# A nanobody against the FAD-binding domain of a flavohemoprotein

The target is the FR-type FAD-binding domain of the flavohemoprotein from *Photorhabdus laumondii* subsp. *laumondii*.

Target sequence: RGLRPFRINRKEVKSEVICSFEFAPQDGGKVMDYKPGQYLSIYLQDDSFANREIRQYSLTAAPNGSSYRIAIKREPQGIVSNHMHDKMQEGDTVWLTAPRGDFFLD

Starting nanobody (VHH): QVQLVESGGGLVQVGGSLRLSCVVSGSVSNLPVLGWYRQAPGKRREMVADILRSGITNYAGSVKGRFTISRDNAKKTSYLQMNNVKPEDTGVYYCRLDNLRQYWGQGTQVTVSS

A model of the two together, with the target as the first chain:
């Protein structure tokens, strides 16, 4: 459980500051179900970073059993957001944990 | 301290075959994802194939059925068998190791001639 490698299946530029990303597992397995308000943790390491970076992004699509979708806003000095916007491409590997976060039903 | 060295590139005729090898060396004991990417002049790099330590493989649609990735975990080596090559397969082929940090080889040229 823990970190799993995912492929960027789709990268969609929505604006100069928003990209949407779809991730599918590289291990052929299914993704865990999740509820509204939950988020993914992305773990990213690169030679241009001083340290491993971890960021949380809210899931933006309904569960489908096979992929996750998030939207990433470019932050002016954001290490991960700028790297995802500028350096990551469809086909690249990202390392994710299962969705987390508190959730309250009405 | 981690190095990836590609070999096996060169000139190949349309419809022919070529086998690329990548040896991973240095202080690394776990190779969770090994892959091959390619880049043609003026284009962005693209994933070709990857293989997990478990043996699970993934392929770009443009090469599926023609290329086969494999690995030898004891030798820390990945292989890309390229069959029935097409002109669009021309480019620099890079091997990649991803274990949270991304490592790249320096690339080997593959040129498909008619």
């Amino acid at each position: 459980r823990g970190l799993r490698p995912f492929r960027i299946n789709r990268k969609e530029v929505k604006s100069e500051v928003i990209c949407s990303f779809e991730f599918a597992p590289q291990d052929g397995g299914k993704v865990m179900d999740y509820k509204p308000g939950q988020y993914l943790s992305i773990y990213l390491q690169d030679d241009s970073f001083a340290n491993r970076e971890i960021r949380q992004y809210s899931l933006t699509a309904a569960p489908n059993g096979s992929s996750y979708r998030i939207a990433i806003k470019r932050e002016p000095q954001g290490i991960v957001s700028n790297h995802m916007h500028d350096k990551m491409q469809e086909g690249d590997t990202v390392w994710l944990t299962a969705p987390r976060g508190d959730f309250f039903l009405d | 301290q981690v190095q990836l060295v590609e070999s096996g590139g060169g000139l190949v005729q349309v419809g022919g075959s070529l086998r690329l090898s990548c040896v991973v060396s240095g202080s690394v004991s776990n190779l969770p994802v090994l892959g091959w990417y390619r880049q043609a002049p003026g284009k962005r790099r693209e994933m070709v194939a990857d293989i997990l330590r478990s043996g699970i493989t993934n392929y770009a649609g443009s090469v599926k059925g023609r290329f086969t990735i494999s690995r030898d975990n004891a030798k820390k080596t990945s292989y890309l068998q390229m069959n029935n090559v097409k002109p669009e397969d021309t480019g620099v082929y890079y091997c990649r190791l991803d274990n949270l940090r991304q490592y790249w080889g320096q690339g080997t040229q593959v040129t498909v001639s008619s």

The site on the target combines strand residues, including P5, R7, Y43 and G91 to W95, with loops carrying Q26, D27, Q45, D47 and Q89. The nanobody meets it with its three CDRs and part of its framework. Numbering runs sequentially along each chain and follows no antibody scheme. All structures here are predictions, and every statement about binding is computed from their interfaces, not measured. The starting sequence serves as the first lead.

## CDR2 and the loops around the target's W95

The first design combines L52T and N58D in CDR2, and computed binding goes down sharply. In the current lead, the binder's L52 rests against the target's Q26 and D27, while its N58 hydrogen-bonds to the backbone of Q26. The variant has no reliable pose, so its contacts cannot be read. Threonine offers less nonpolar surface than leucine, and aspartate brings negative charge near the target's D27, so either could be responsible.

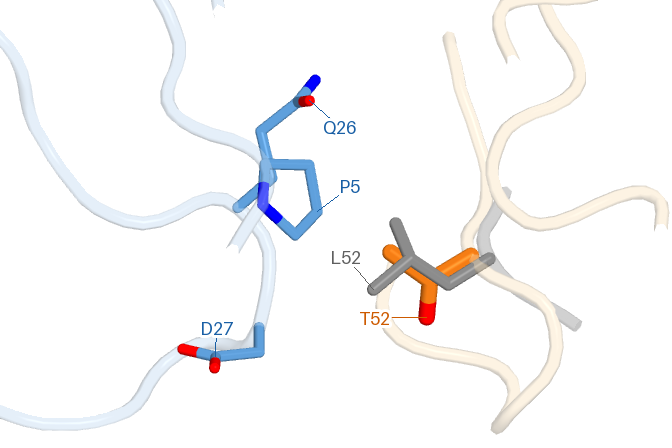
The L52T edit beside target P5, Q26 and D27, with the old side chain in gray, the new one in orange and target residues in blue. These views use one predicted model apiece and draw its polar contacts as dashes; the text counts only contacts that most of the models share.

With V33I in CDR1 and R96S in CDR3, predicted affinity falls steeply. The binder's V33 lies against target P5 and W95, and its R96 forms a salt bridge with target D92. Isoleucine adds a carbon to the first contact, while serine removes both the charge and the length behind the second. The model cannot place this variant with confidence, and the pair does not tell us which edit costs more.

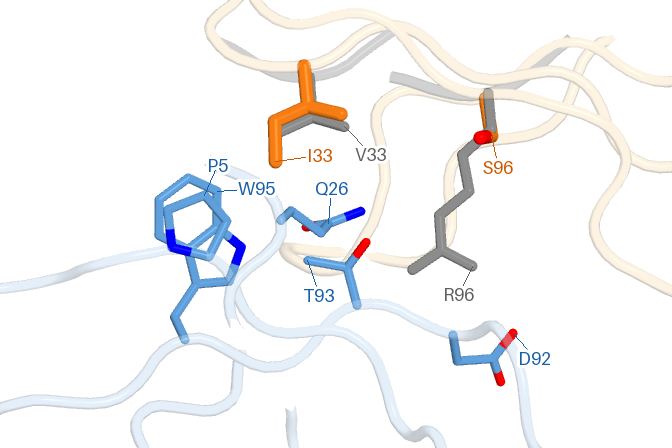
V33I and R96S, laid onto the earlier pose, with target P5, D92 and W95.

The pair D50W and L52F is predicted to destabilize the complex. The binder's D50 normally pairs with target R7 and hydrogen-bonds to Q26, and tryptophan cannot replace that carboxylate. With phenylalanine at binder position 52 as well, two large rings may crowd the target's Q26 loop, though no dependable pose emerges to confirm it.

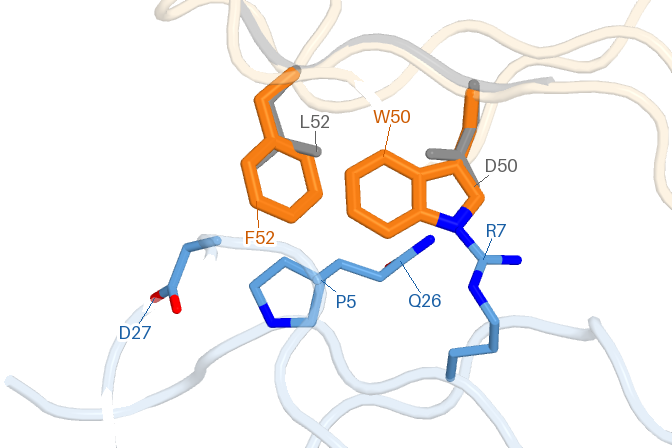
D50W and L52F, laid onto the earlier pose, near target R7, Q26 and D27.

Next, L52F comes with L100K, and the result is a large drop in computed binding. In the current lead, the binder's L100 nestles among target L3, Y43 and W95, and its backbone hydrogen-bonds to that of target Q45. Lysine would put a charge into this largely nonpolar patch. That is a plausible cost, but the pose is uncertain and the phenylalanine may contribute too.

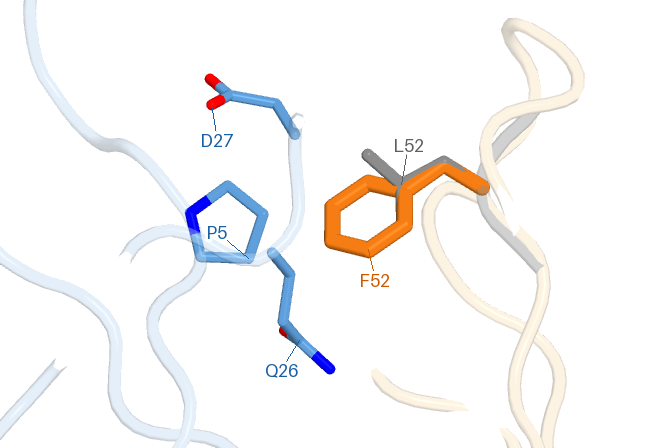
L52F, laid onto the earlier pose, beside target P5, Q26 and D27.

D98H and R101F, both in CDR3, lower predicted affinity a long way. The binder's D98 lies against target T93 and W95 and hydrogen-bonds to the tryptophan, while its R101 runs along target Q45 and forms a salt bridge with D47. Phenylalanine cannot keep that bridge, and histidine differs from aspartate in shape and charge. With no trustworthy model of the variant, these remain likely explanations only.

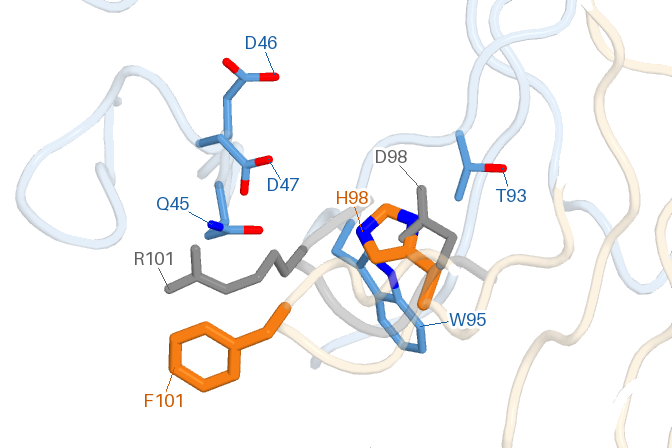
D98H and R101F with target Q45, D47, T93 and W95.

A design carrying P32N and L52S is predicted to destabilize the complex severely. The binder's P32 sits against target W95, a favorable pairing of proline with an aromatic ring, and its L52 covers target Q26 and D27. Both become small polar residues, which probably weakens the packing, and no clear binding mode is found. The starting sequence remains the current lead.

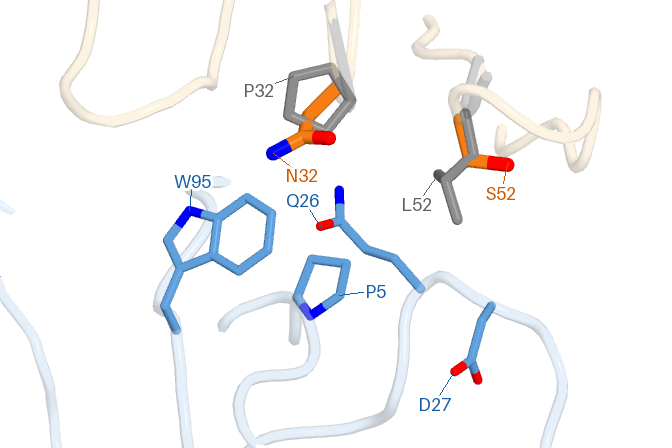
P32N and L52S, laid onto the earlier pose, with target Q26, D27 and W95.

## CDR3 against the target's Y43, Q45 and W95

The single edit Q102K makes computed binding go up. The binder's glutamine only grazes target Q45, whereas the lysine reaches target M88 and hydrogen-bonds to the backbone of T93. Its long, flexible chain and terminal amine seem suited to finding a backbone carbonyl, and the gain comes even though binder L100 loses touch with target L3. Q102K is carried forward in the current lead.

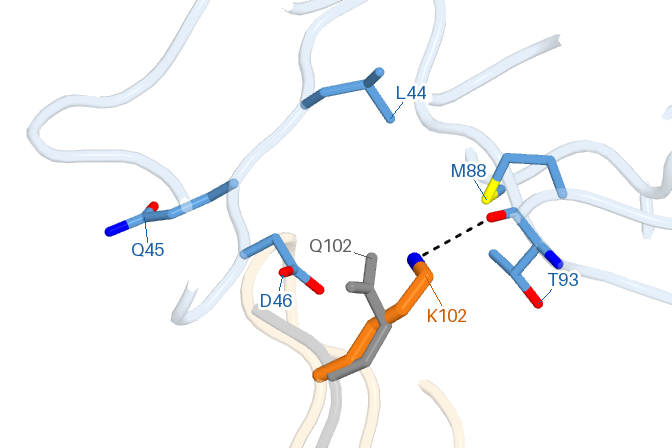
Q102K with target Q45, M88 and T93.

With L100G alone, predicted affinity falls sharply. In the current lead this binder leucine fits against target Y43, R52 and W95, but glycine merely brushes target L44, Q45 and W95. Elsewhere, binder Y37 loses its hydrogen bond to target D92, and binder K102 leaves target M88. The side chain at position 100 therefore appears to fill the patch and help seat the rest of the nanobody.

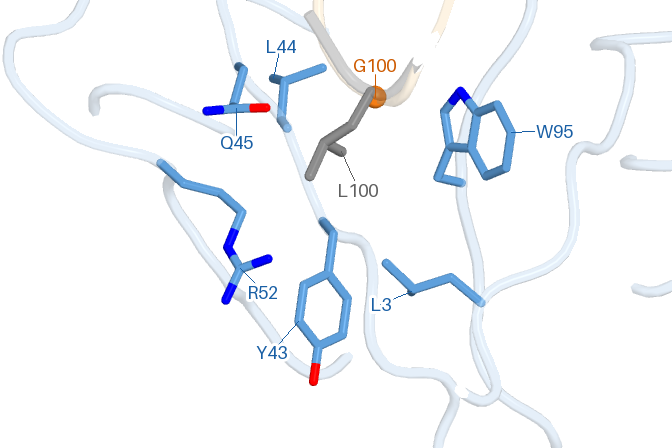
L100G among target Y43, L44, Q45, R52 and W95.

Together, I56V and L100I are predicted to stabilize the complex. The binder's V56 still touches target D27, and its I100 meets target Y43, R52 and W95 just as leucine did, so the contacts do not explain the gain. A subtly better fit is possible at either position, and neither edit is tested alone. Both join the current lead.

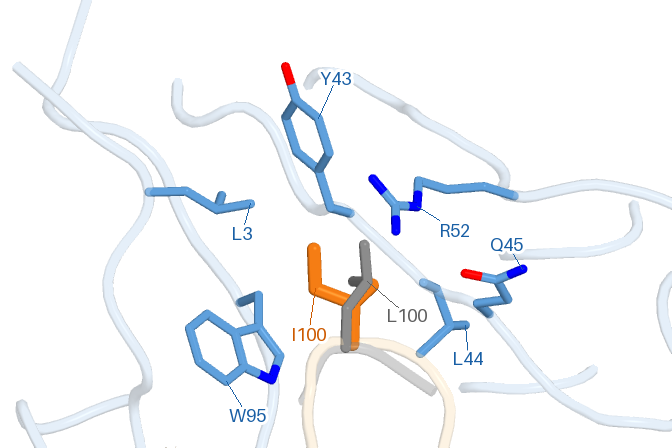
L100I with target Y43, R52 and W95.

For N99E with R101P, computed binding goes down heavily. The binder's N99 makes only glancing contact with target R52 and W95, but its R101 supplies the salt bridge to target D47 and the packing along Q45. Proline removes that charge and restricts the CDR3 backbone, while glutamate adds an acid next to binder D98. Either might upset the loop, and the variant finds no convincing pose.

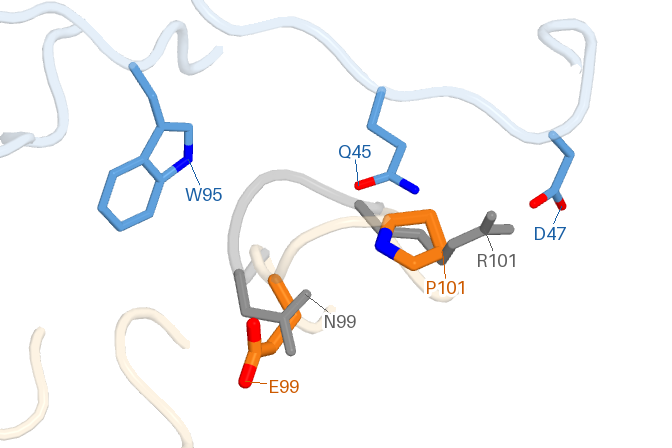
N99E and R101P, laid onto the earlier pose, near target Q45, D47 and W95.

Combining V33I with I100G brings a large fall in predicted affinity. The binder's I33 keeps the valine's contacts with target P5 and W95. Its G100, however, gives up the packing against target Y43, R52 and W95 and only skims Q45 and W95. Binder R45 also loses its backbone hydrogen bond to target Q89, and binder D98 comes away from target T93. Since glycine alone was already very costly, it is the likelier cause here.

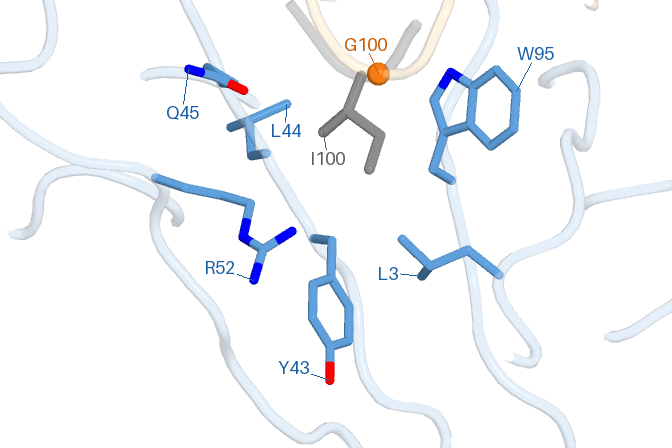
I100G with target Y43, Q45, R52 and W95.

## The target's R7 and its central strand

N58Y with D98F is predicted to destabilize the complex greatly. The current lead uses binder N58 to hydrogen-bond to the backbone of target Q26, and binder D98 to touch target T93 and hydrogen-bond to W95. Both compact polar residues become bulky aromatics, and phenylalanine cannot make an equivalent hydrogen bond. Crowding or lost polar contacts could explain the result, but the pose is too uncertain to say.

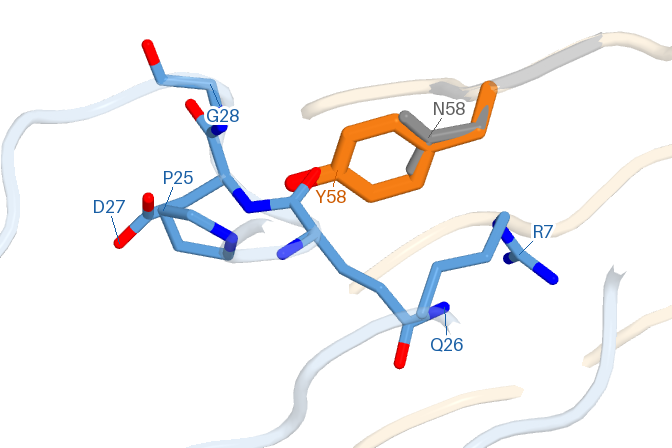
N58Y, laid onto the earlier pose, near target R7, Q26 and D27.

On its own, N58L sends computed binding far down. The binder's leucine lies against target R7 in place of the asparagine's hydrogen bond to the Q26 backbone, and the nanobody shifts on the target. Leucine is close to asparagine in size but has no polar group, which suggests that nonpolar contact is not enough here.

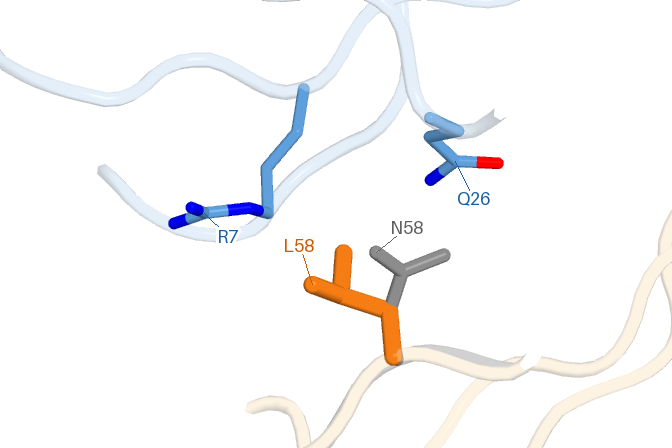
N58L with target R7 and Q26.

When D98S is paired with I100F, predicted affinity drops steeply. Serine is shorter than aspartate and uncharged, so it may fail to hold the binder's hydrogen bond to target W95. Phenylalanine may be too broad for the space that binder I100 occupies among target Y43, R52 and W95. No reliable pose is available to separate these possibilities.

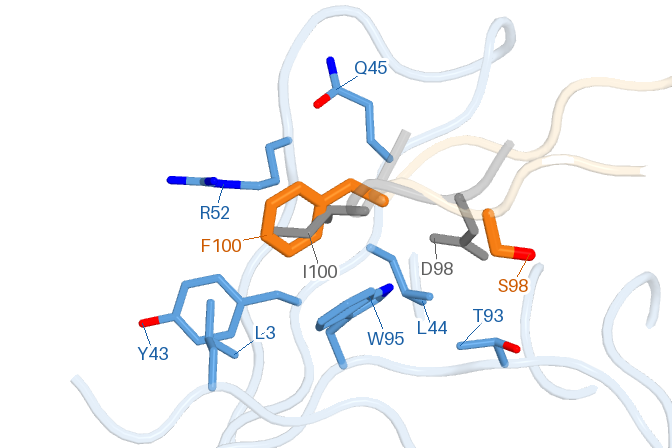
D98S and I100F with target Y43, R52, T93 and W95.

With N58T and R96K, predicted affinity rises. The binder's T58 trades the hydrogen bond to the target's Q26 backbone for one to R7, and also packs against that arginine. Binder K96 makes no persistent contact, so the salt bridge to target D92 is gone, while binder R44 gains a hydrogen bond to the backbone of target D86. Threonine may suit R7 because it offers both a hydroxyl and a methyl, though the gain belongs to the pair. The salt bridge from position 96 is evidently dispensable in this setting, and both edits enter the current lead.

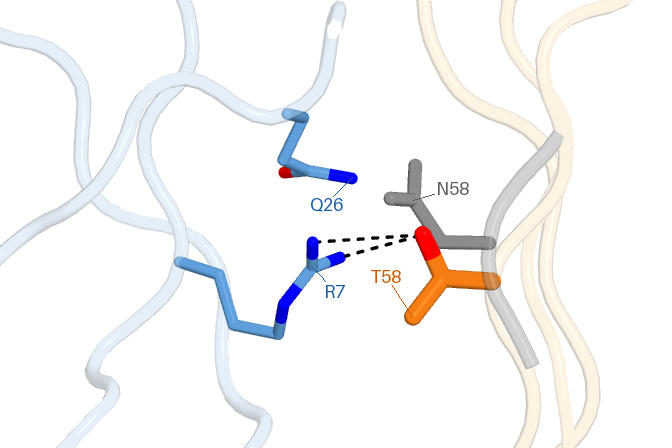
N58T with target R7 and Q26.

## CDR1 and CDR2 beside the target's P5

Made alone, V33I leaves computed binding essentially unchanged. The binder's isoleucine contacts target P5 and W95 as valine does, so the extra carbon seems to be tolerated without benefit. This suggests that its partner edits drove the earlier losses, although the background has since changed. The current lead keeps V33.

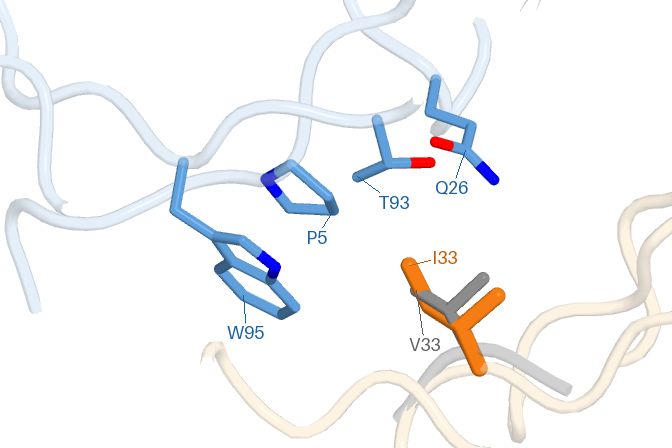
V33I with target P5 and W95.

The edit L52N is predicted to destabilize the complex substantially. The binder's asparagine hydrogen-bonds to target Q26 but gives up the leucine's packing on Q26 and D27, and binder V33 loses contact with target W95. New hydrogen bonds appear from binder D98 and K102 to target T93, and from the backbone of binder N99 to target W95, yet they do not compensate. Leucine's shape and nonpolar surface appear to matter more, consistent with the losses in designs carrying threonine, serine or phenylalanine here.

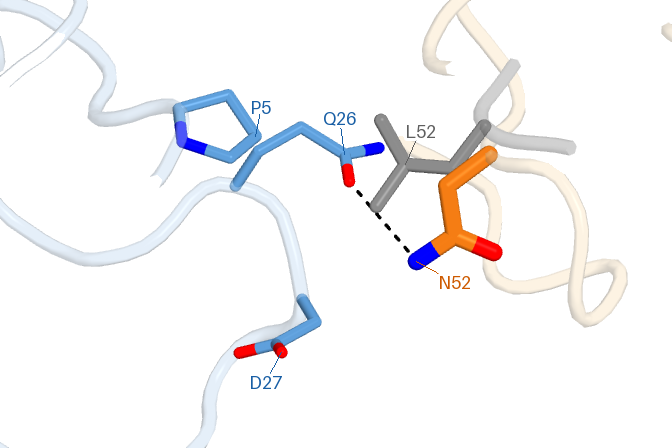
L52N beside target P5, Q26 and D27.

## The interface as a whole

The best design carries I56V, N58T, R96K, L100I and Q102K. Its computed binding is far above that of the start, and its interface is modelled with confidence.

Final sequence: QVQLVESGGGLVQVGGSLRLSCVVSGSVSNLPVLGWYRQAPGKRREMVADILRSGVTTYAGSVKGRFTISRDNAKKTSYLQMNNVKPEDTGVYYCKLDNIRKYWGQGTQVTVSS

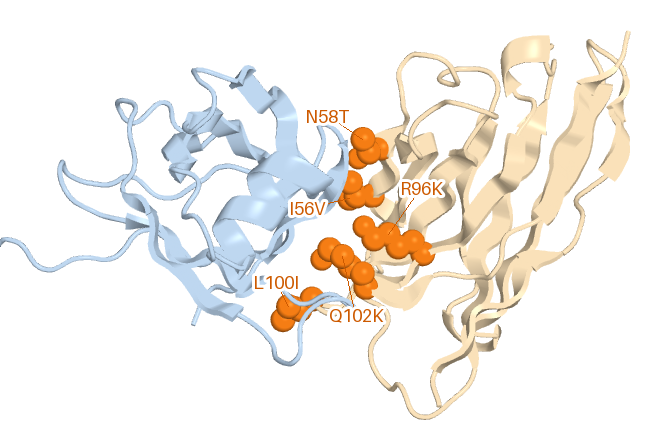
The whole final complex, with the target in pale blue, the binder in pale orange and side chains that differ from the start as orange spheres.

The predictions favor a binder that surrounds the target's W95 with compact side chains. Binder position 100 wants a branched aliphatic residue, here isoleucine, against target L3, Y43, R52 and W95. Binder P32 and either valine or isoleucine at 33 add to the packing on the tryptophan, and binder D98 hydrogen-bonds to it. In CDR2, the predictions favor leucine at 52 against target Q26 and D27, and a small, neutral polar residue at 58, with threonine engaging target R7.

Around this core, the best design retains binder D50 bonded to target Q26 and binder R101 paired with target D47. Like P32 and D98, these are changed only alongside other edits, so their individual worth is less certain. The framework's Y37, R44, R45 and M47 meet the target stretch from D86 to D92 and go untested. Lysine at binder position 102 is favored, although its contacts do not persist in the final model.

The clearest things to avoid in the binder are glycine at 100, asparagine at 52 and leucine at 58. Paired edits also argue against aromatic rings at 50, 52, 58, 98 or 100, a charge at 100, and loss of the arginine at 101. In these predictions, extra hydrogen bonds do not make up for lost packing at binder position 52.